The target is a DUF1273 domain-containing protein from an Oscillospiraceae bacterium.

Target sequence: MKSCTFIGHRDTPKEIEPILETALNDLIINKKVTKFYVGTHGSFDNMAQRVLGKLKKQYDWIDYSIVLAYIPKDKEEYKDYLETIYPDGLEKVPKKYAIIERNKWMIKKCDFLVCYVEHTFSNSYSFKEFAEKTERQFSICLIV

Starting antibody Fv, numbered sequentially along each chain: VH: EVQLVESGGGLVQPGGSLRLSCAASGYTFALYSIHWVRQAPGKGLEWIGGIHPYLEVIIFSPKFKGRFTISADTSKNTAYLQMNSLRAEDTAVYYCARYDDRTNFLYWGQGTLVTVSS VL: DIQMTQSPSSLSASVGDRVTITCRASSSNRLLSVHWYQQKPGKAPKLLIYSTSRLQSGVPSRFSGSRSGTDFTLTISSLQPEDFATYYCQQSLRGFTFGQGTKVEIK

Predicted structure:
Amino acid sequence: MKSCTFIGHRDTPKEIEPILETALNDLIINKKVTKFYVGTHGSFDNMAQRVLGKLKKQYDWIDYSIVLAYIPKDKEEYKDYLETIYPDGLEKVPKKYAIIERNKWMIKKCDFLVCYVEHTFSNSYSFKEFAEKTERQFSICLIV
Amino acid sequence: EVQLVESGGGLVQPGGSLRLSCAASGYTFALYSIHWVRQAPGKGLEWIGGIHPYLEVIIFSPKFKGRFTISADTSKNTAYLQMNSLRAEDTAVYYCARYDDRTNFLYWGQGTLVTVSS
Amino acid sequence: DIQMTQSPSSLSASVGDRVTITCRASSSNRLLSVHWYQQKPGKAPKLLIYSTSRLQSGVPSRFSGSRSGTDFTLTISSLQPEDFATYYCQQSLRGFTFGQGTKVEIK
Repeated sequence: MKSCTFIGHRDTPKEIEPILETALNDLIINKKVTKFYVGTHGSFDNMAQRVLGKLKKQYDWIDYSIVLAYIPKDKEEYKDYLETIYPDGLEKVPKKYAIIERNKWMIKKCDFLVCYVEHTFSNSYSFKEFAEKTERQFSICLIV
Repeated sequence: EVQLVESGGGLVQPGGSLRLSCAASGYTFALYSIHWVRQAPGKGLEWIGGIHPYLEVIIFSPKFKGRFTISADTSKNTAYLQMNSLRAEDTAVYYCARYDDRTNFLYWGQGTLVTVSS
Repeated sequence: DIQMTQSPSSLSASVGDRVTITCRASSSNRLLSVHWYQQKPGKAPKLLIYSTSRLQSGVPSRFSGSRSGTDFTLTISSLQPEDFATYYCQQSLRGFTFGQGTKVEIK
């Protein structure tokens, strides 16, 4: 059983959504991915959540979890999602590093990374390069 | 008040080595990549490479890969440019700049002069 | 790699003139954007325009940026004495590439 996570530019064009859906179908069917981990920040994460919600209706054996960087103050923010995960040990991390440590946790935990990297030297590019140093990590870059 | 201060420039003979420092303050050092840009006298700006300190990701312009190395020490909020096998054409002012996805290089140091001459 | 060909290399203009500086990109990629910097002698570059047309905080409104195809333009609508400087464009889609610079001299 294989898992996948997501890293992408904060402002992802909506034209990426069909491309993302095609990539996730390939991962589910051909790479046997059954578990997805998705963040909470930016339009790429929101797009991934939206596509995963659609694909779960089509492939009822897959599942996804929302990975939190912070403990939510208002549980109504996550009413539409049954599973959230707060990474073990993240409470010991200074708050200013919480998001980057959450992203590292997702990358280290998963077999696959789907990324949208607009600029080859951007912050999302830096996460892609970090993931490629991980022996068990495969990166799939959606554009350019 | 974001501040970047380069140091370690000076006169060096051809074939020599020099290590430049970029001391950062006023922001969370480890979360932003620091990049090195040089400018030869009377010439334009030339990007060398950069480092993301928290992720330990190093990125070089293809031109500079090999003779130069980049590192950072998060306990000292300092990035480094190690330059080896220096040549006369490496004579330049060397800047460090903090990268941001939106504005790219809003914050620069004052620069440090490296002169490669016999 | 994306090259930025900047023109002119230098110009002289009078106070009050409209000045136009152009960078031509070697790529037509629609995601390409350009940053503009001003540099005075002995100083580090100063960001003027980011993301092609957005004015950095504290920069006078006489500075503006635009794109037409592969041409990116910095415009100074009414040149002032303090605008004597060298101007650089920079792309960040694939690496960081600066134009060669344009020296603006005030007469």

Every structure and binding outcome here is a computed prediction, and nothing was measured.

Hypothetically, would VH L31G and I59R with VL L31Q and S92T make predicted binding worse or better? VH L31 rests on target Y97 and I100, and VH I59 on target F121 and Y125. VL L31 touches target E118, and VL S92 grazes target H119.

Far worse, by prediction, with no reliable binding pose. Trading hydrophobic side chains for glycine or polar groups may remove useful packing, though no single change can be blamed. The starting design remains the parent, the best design so far.

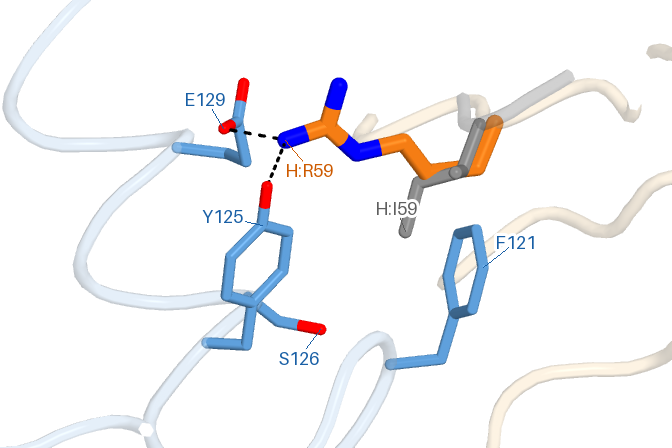
VH I59R beside target F121, Y125, S126 and E129, with the old side chain gray, the new one orange and the target blue. The close-ups each come from a single predicted structure, whose polar contacts are dashed; the discussion ignores those that don't recur across predictions.

Where do predictions place VH Y99L and R102E with VL F96A: stronger binder, weaker binder or no change? VH Y99 touches target S122, VH R102 has no lasting contact, and VL F96 lies against target F121.

A much stronger binder in the model, and the new parent. VH L99, VH F105, VL S92 and VL A96 all meet target F121, although VH D101 loses target S122 and N123. VH E102 makes no stable contact. Removing two bulky rings plausibly lets the target's phenylalanine settle between the chains.

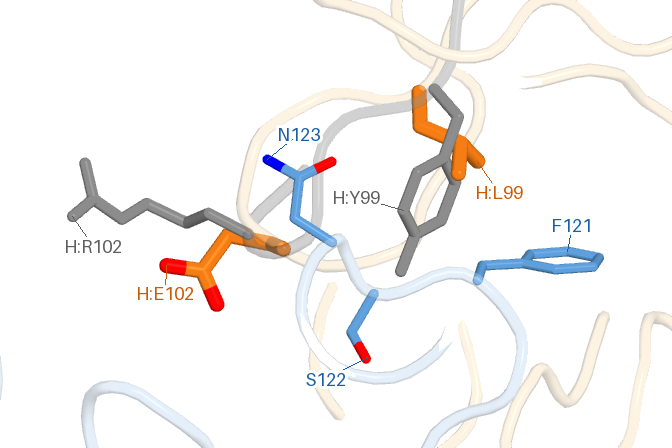
VH Y99L and R102E with target F121, S122 and N123.

Does the VH I58T variant lose predicted affinity? This CDR-H2 isoleucine makes no persistent target contact.

No, it gains predicted affinity and becomes the parent. The threonine also stays clear of the target, while VL L31 picks up target I143. The contacts do not explain how this distant change helps.

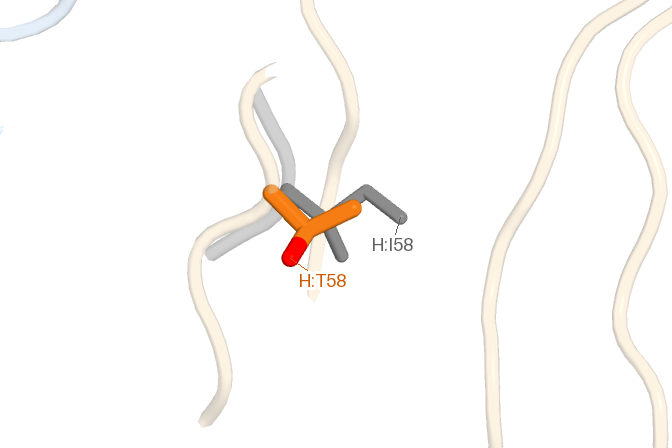
VH I58T, with no target residue near enough to draw.

Is a variant with VH S33R and L55Q plus VL G95R and A96P predicted to bind less well than the parent? VH S33 skims target S126, and VH L55 nestles among target I100, K104, S126, F127 and F130. The VL G95 backbone hydrogen-bonds to target T120, and VL A96 touches target F121.

Yes, far less well by prediction, and no dependable pose emerges. Glutamine probably suits the leucine's largely hydrophobic site poorly, but the arginines or proline could also disrupt the fit.

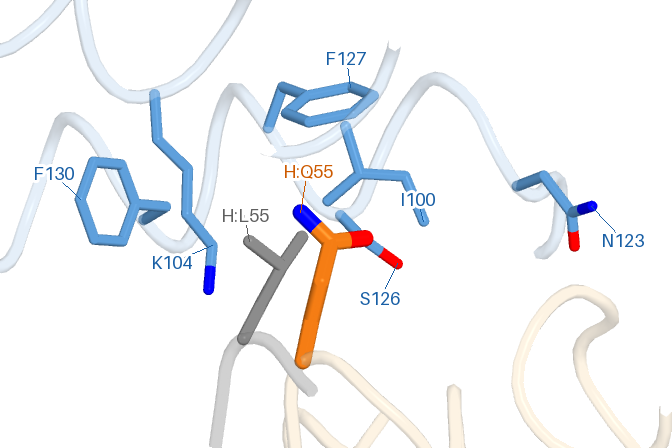
VH L55Q among target I100, K104, N123, S126, F127 and F130.

Gain, loss or no change from VH T28S, A30P and Y54F with VL G95S? VH T28 contacts target K96 and Y97, and VH A30 brushes that tyrosine. VH Y54 lies along target Y97, I100, E101 and K104, hydrogen-bonding to E101. VL G95 bonds to target T120.

A large predicted loss, with the pose left uncertain. Phenylalanine lacks the hydroxyl that can bond to target E101, but altered loop shapes from adding proline or replacing glycine could matter as much.

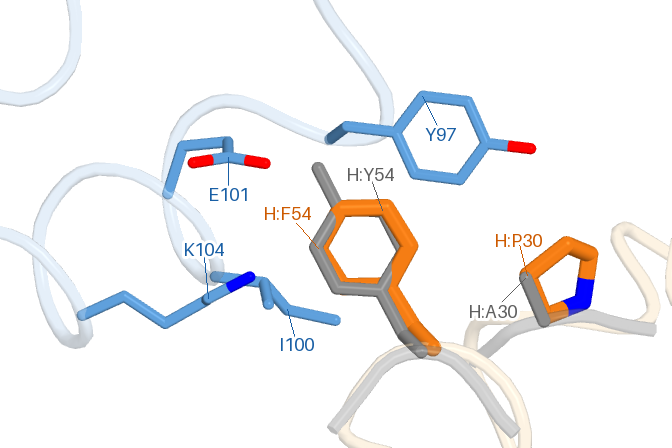
VH Y54F and A30P near target Y97, I100, E101 and K104.

Would VH L31A, E56G and L106V make modelled binding worse or better? VH L31 leans on target Y97 and I100, the VH E56 backbone bonds to target K133, and VH L106 has no regular contact.

Much worse, as modelled. VH A31 only grazes target I100 and N123, VH G56 scarcely reaches target K133, and VH V106 makes no firm contact. VL L31 also loses target I143. In this pose, the smaller residues seem to give up contacts without replacing them.

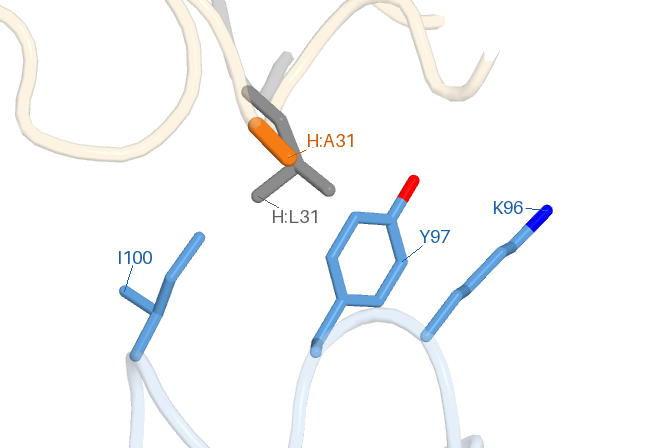
VH L31A beside target K96, Y97 and I100.

Is computed binding stronger, weaker or unchanged with VH T28E, VH Y54W and VL R94T? VH T28 meets target K96 and Y97, VH Y54 covers the target patch around I100 and E101, and VL R94 just reaches target T120.

Far weaker in the prediction, without a trustworthy pose. Tryptophan may be too bulky here, though its effect cannot be separated from the altered charges.

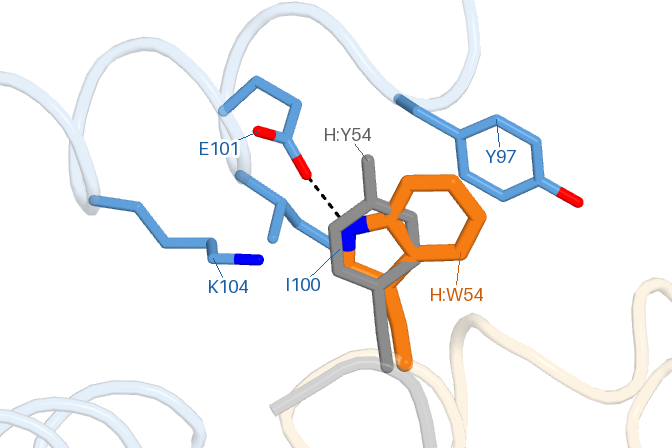
VH Y54W with target Y97, I100, E101 and K104.

Is modelled affinity lost with VH H35F and Y54D plus VL R94S and A96I? VH H35 and VL A96 flank target F121, VH Y54 bonds to target E101, and VL R94 brushes target T120.

Yes, predicted affinity falls sharply. VH D54 forms a salt bridge with target K104 but sits near the like-charged E101. VH F35 keeps target F121, while VH L99 and F105 lose it and VL I96 moves to target T120. Repulsion and disturbed packing may both contribute.

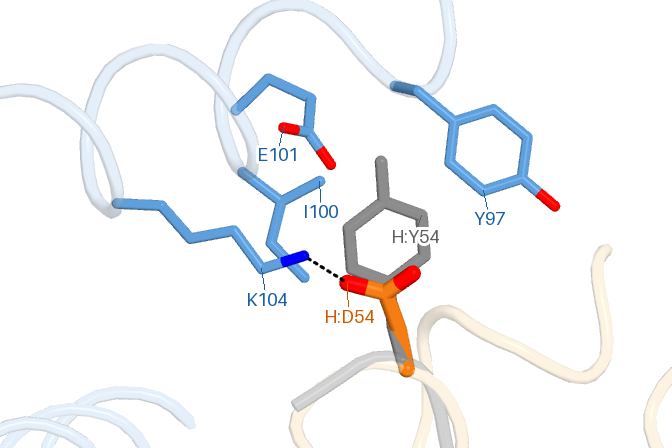
VH Y54D near target Y97, I100, E101 and K104.

Is a variant combining VH H35Y and V57I with VL L31K and L93A predicted to bind less well than the parent? VH H35 touches target F121, and VH V57 target E129 and F130. VL L31 contacts target E118 and I143, while VL L93 rests on target H119 and shares a backbone bond with T120.

Yes, it is expected to bind far less well. VH Y35 retains target F121, and VH I57 adds target S126 and K133. However, VL K31 moves to target V144, and VL A93 loses the backbone bond. Losing the two leucines may outweigh the added contacts.

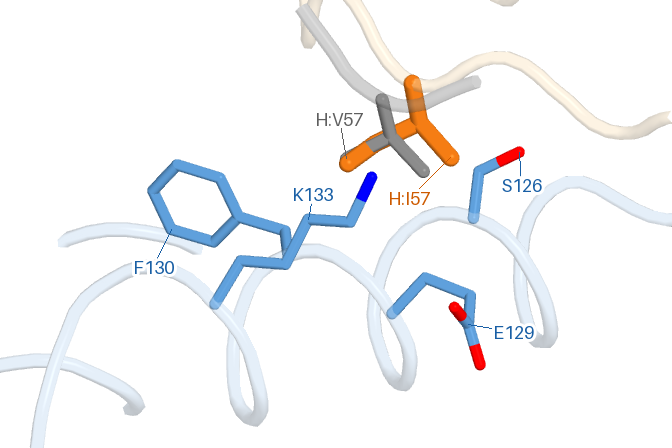
VH V57I beside target S126, E129, F130 and K133.

Gain, loss or no change from VH Y54G, N104S and F105Q? VH Y54 spans target Y97, I100, E101 and K104, VH N104 has no steady partner, and VH F105 touches target F121.

Essentially no predicted change, so the parent stays. VH G54 and S104 hardly touch the target, and VH Q105 leaves target F121. The pose shifts, bringing hydrogen bonds from VH L31 to target N123 and from VH S33 to the target F121 backbone. These may compensate, suggesting that the tyrosine is dispensable in some settings.

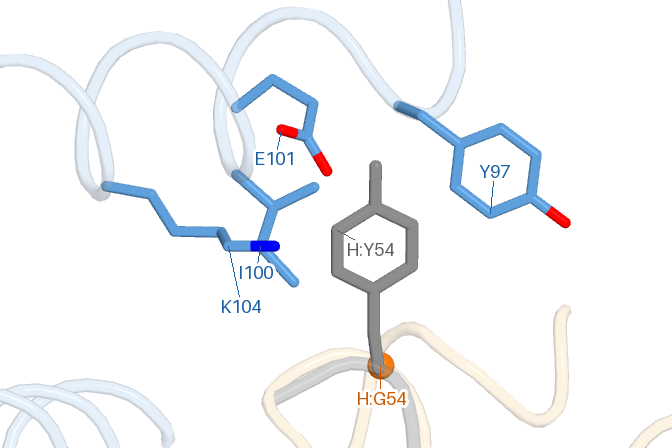
VH Y54G with target Y97, I100, E101 and K104.

Would VH L31T and L55I with VL S92M and G95L make predicted binding worse or better? VH L31 touches target Y97 and I100, and VH L55 reaches target I100, K104, S126, F127 and F130. VL S92 skims target H119, and VL G95 bonds to target T120.

Far worse, the model suggests. VH T31 keeps its partners and VL M92 reaches target F121, but VH I55 loses target I100 and K104, and VL L95 loses its bond. Branching nearer the backbone may keep isoleucine from filling the leucine's site.

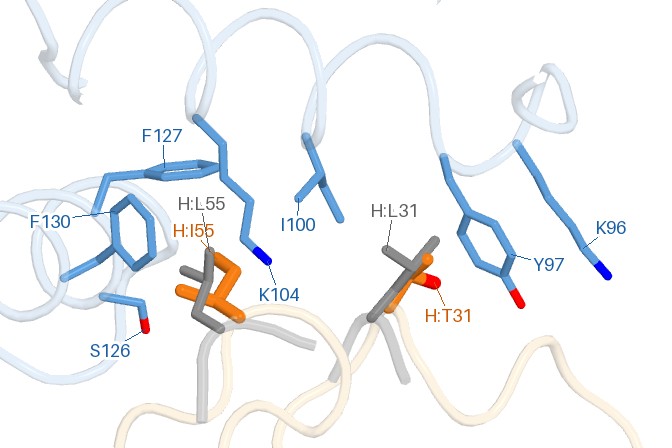
VH L55I and L31T near target K96, Y97, I100, K104, S126, F127 and F130.

Which bin fits the prediction for VH H52R with VL S92P, R94N and G95L: stronger, weaker or no change? VH H52 rests on target S126. VL S92 and R94 lightly touch target H119 and T120 respectively, and VL G95 bonds to T120.

A weaker predicted binder. VH R52 hydrogen-bonds to target N123, S126 and the F121 backbone, and VL L95 keeps the T120 bond. Yet VL L31 loses target E118 and I143, and VL L93 loses target H119. The new bonds apparently do not repay the lost VL packing.

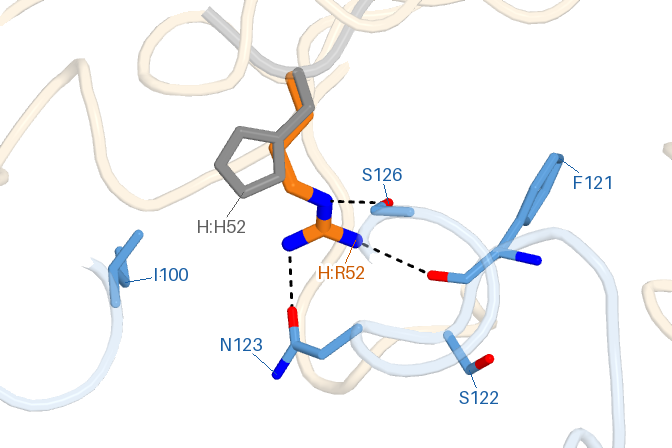
VH H52R among target I100, F121, S122, N123 and S126.

Does a variant with VH L31A, F105N and L106V plus VL S33P lose computed affinity? VH L31 contacts target Y97 and I100, and VH F105 target F121. Neither VH L106 nor VL S33 has a lasting contact.

No, predicted affinity rises, making this the parent. The pose shifts: VH V106 meets target F121 as VH N105 withdraws, and VL P33 lies against target E118 and I143. VH A31 keeps target Y97 and bonds through its backbone to target N123. VH L31A and L106V fared badly alongside E56G, so their value probably depends on the accompanying changes.

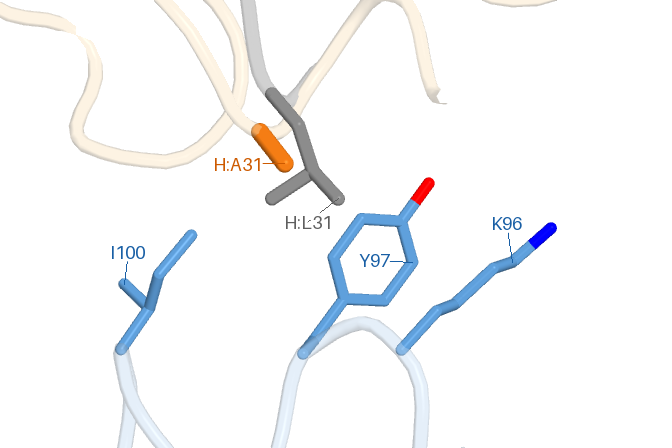
VH L31A next to target K96, Y97 and I100.

Is a variant carrying VH L99I with VL L93Q and R94K expected to bind less well than the parent? VH L99 contacts target H119, F121 and S122. VL L93 rests on target I143 and V144, and VL R94 grazes target Y125 and V144.

No, about as well by prediction, and the parent stays. VH I99 keeps the same partners, while VL Q93 and K94 only brush target Y125. VL L31 picks up target V144, perhaps offsetting some lost packing.

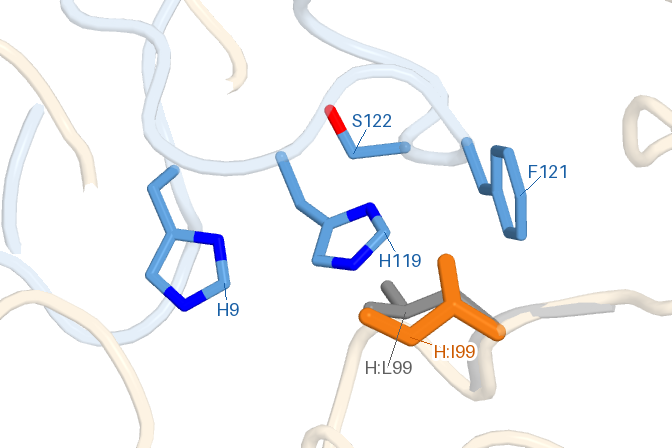
VH L99I with target H9, H119, F121 and S122.

The best design, predicted to bind far better than the start, carries VH L31A, I58T, Y99L, R102E, F105N and L106V with VL S33P and F96A: VH: EVQLVESGGGLVQPGGSLRLSCAASGYTFAAYSIHWVRQAPGKGLEWIGGIHPYLEVTIFSPKFKGRFTISADTSKNTAYLQMNSLRAEDTAVYYCARLDDETNNVYWGQGTLVTVSS VL: DIQMTQSPSSLSASVGDRVTITCRASSSNRLLPVHWYQQKPGKAPKLLIYSTSRLQSGVPSRFSGSRSGTDFTLTISSLQPEDFATYYCQQSLRGATFGQGTKVEIK

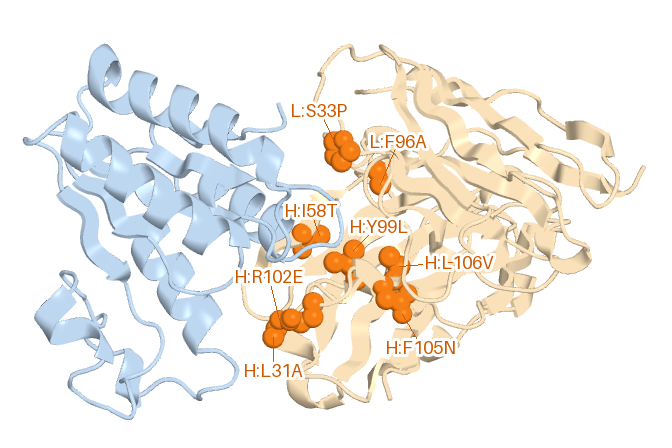
The final complex, target pale blue and binder pale orange, with side chains that differ from the start as orange spheres.

The predictions favor a binder that encloses the target loop from E118 to S122. Target F121 sits among VH H35, W47, A97, L99 and V106, with modest aliphatic side chains at VH 99 and 106 and a small one nearby at VL 96. Target H119 and T120 take hydrogen bonds from VL Y37, Q90, S92 and G95.

On one flank, the models favor leucine at VH 55 against target I100, F127 and F130, with VH Y54 bonding to target E101, though that ring is not always needed. On the other, nonpolar VL L31, P33 and L93 cover target I143 and its neighbors. Complementary charges complete the site, pairing VH E102 with target R10 and VL R54 with target D11 and E118.

The predictions discourage replacing VH L55 or VL G95, putting polar residues at VL 31, crowding target F121 with rings, and placing an acid beside target E101. These cautions all come from combined changes, so each remains an inference.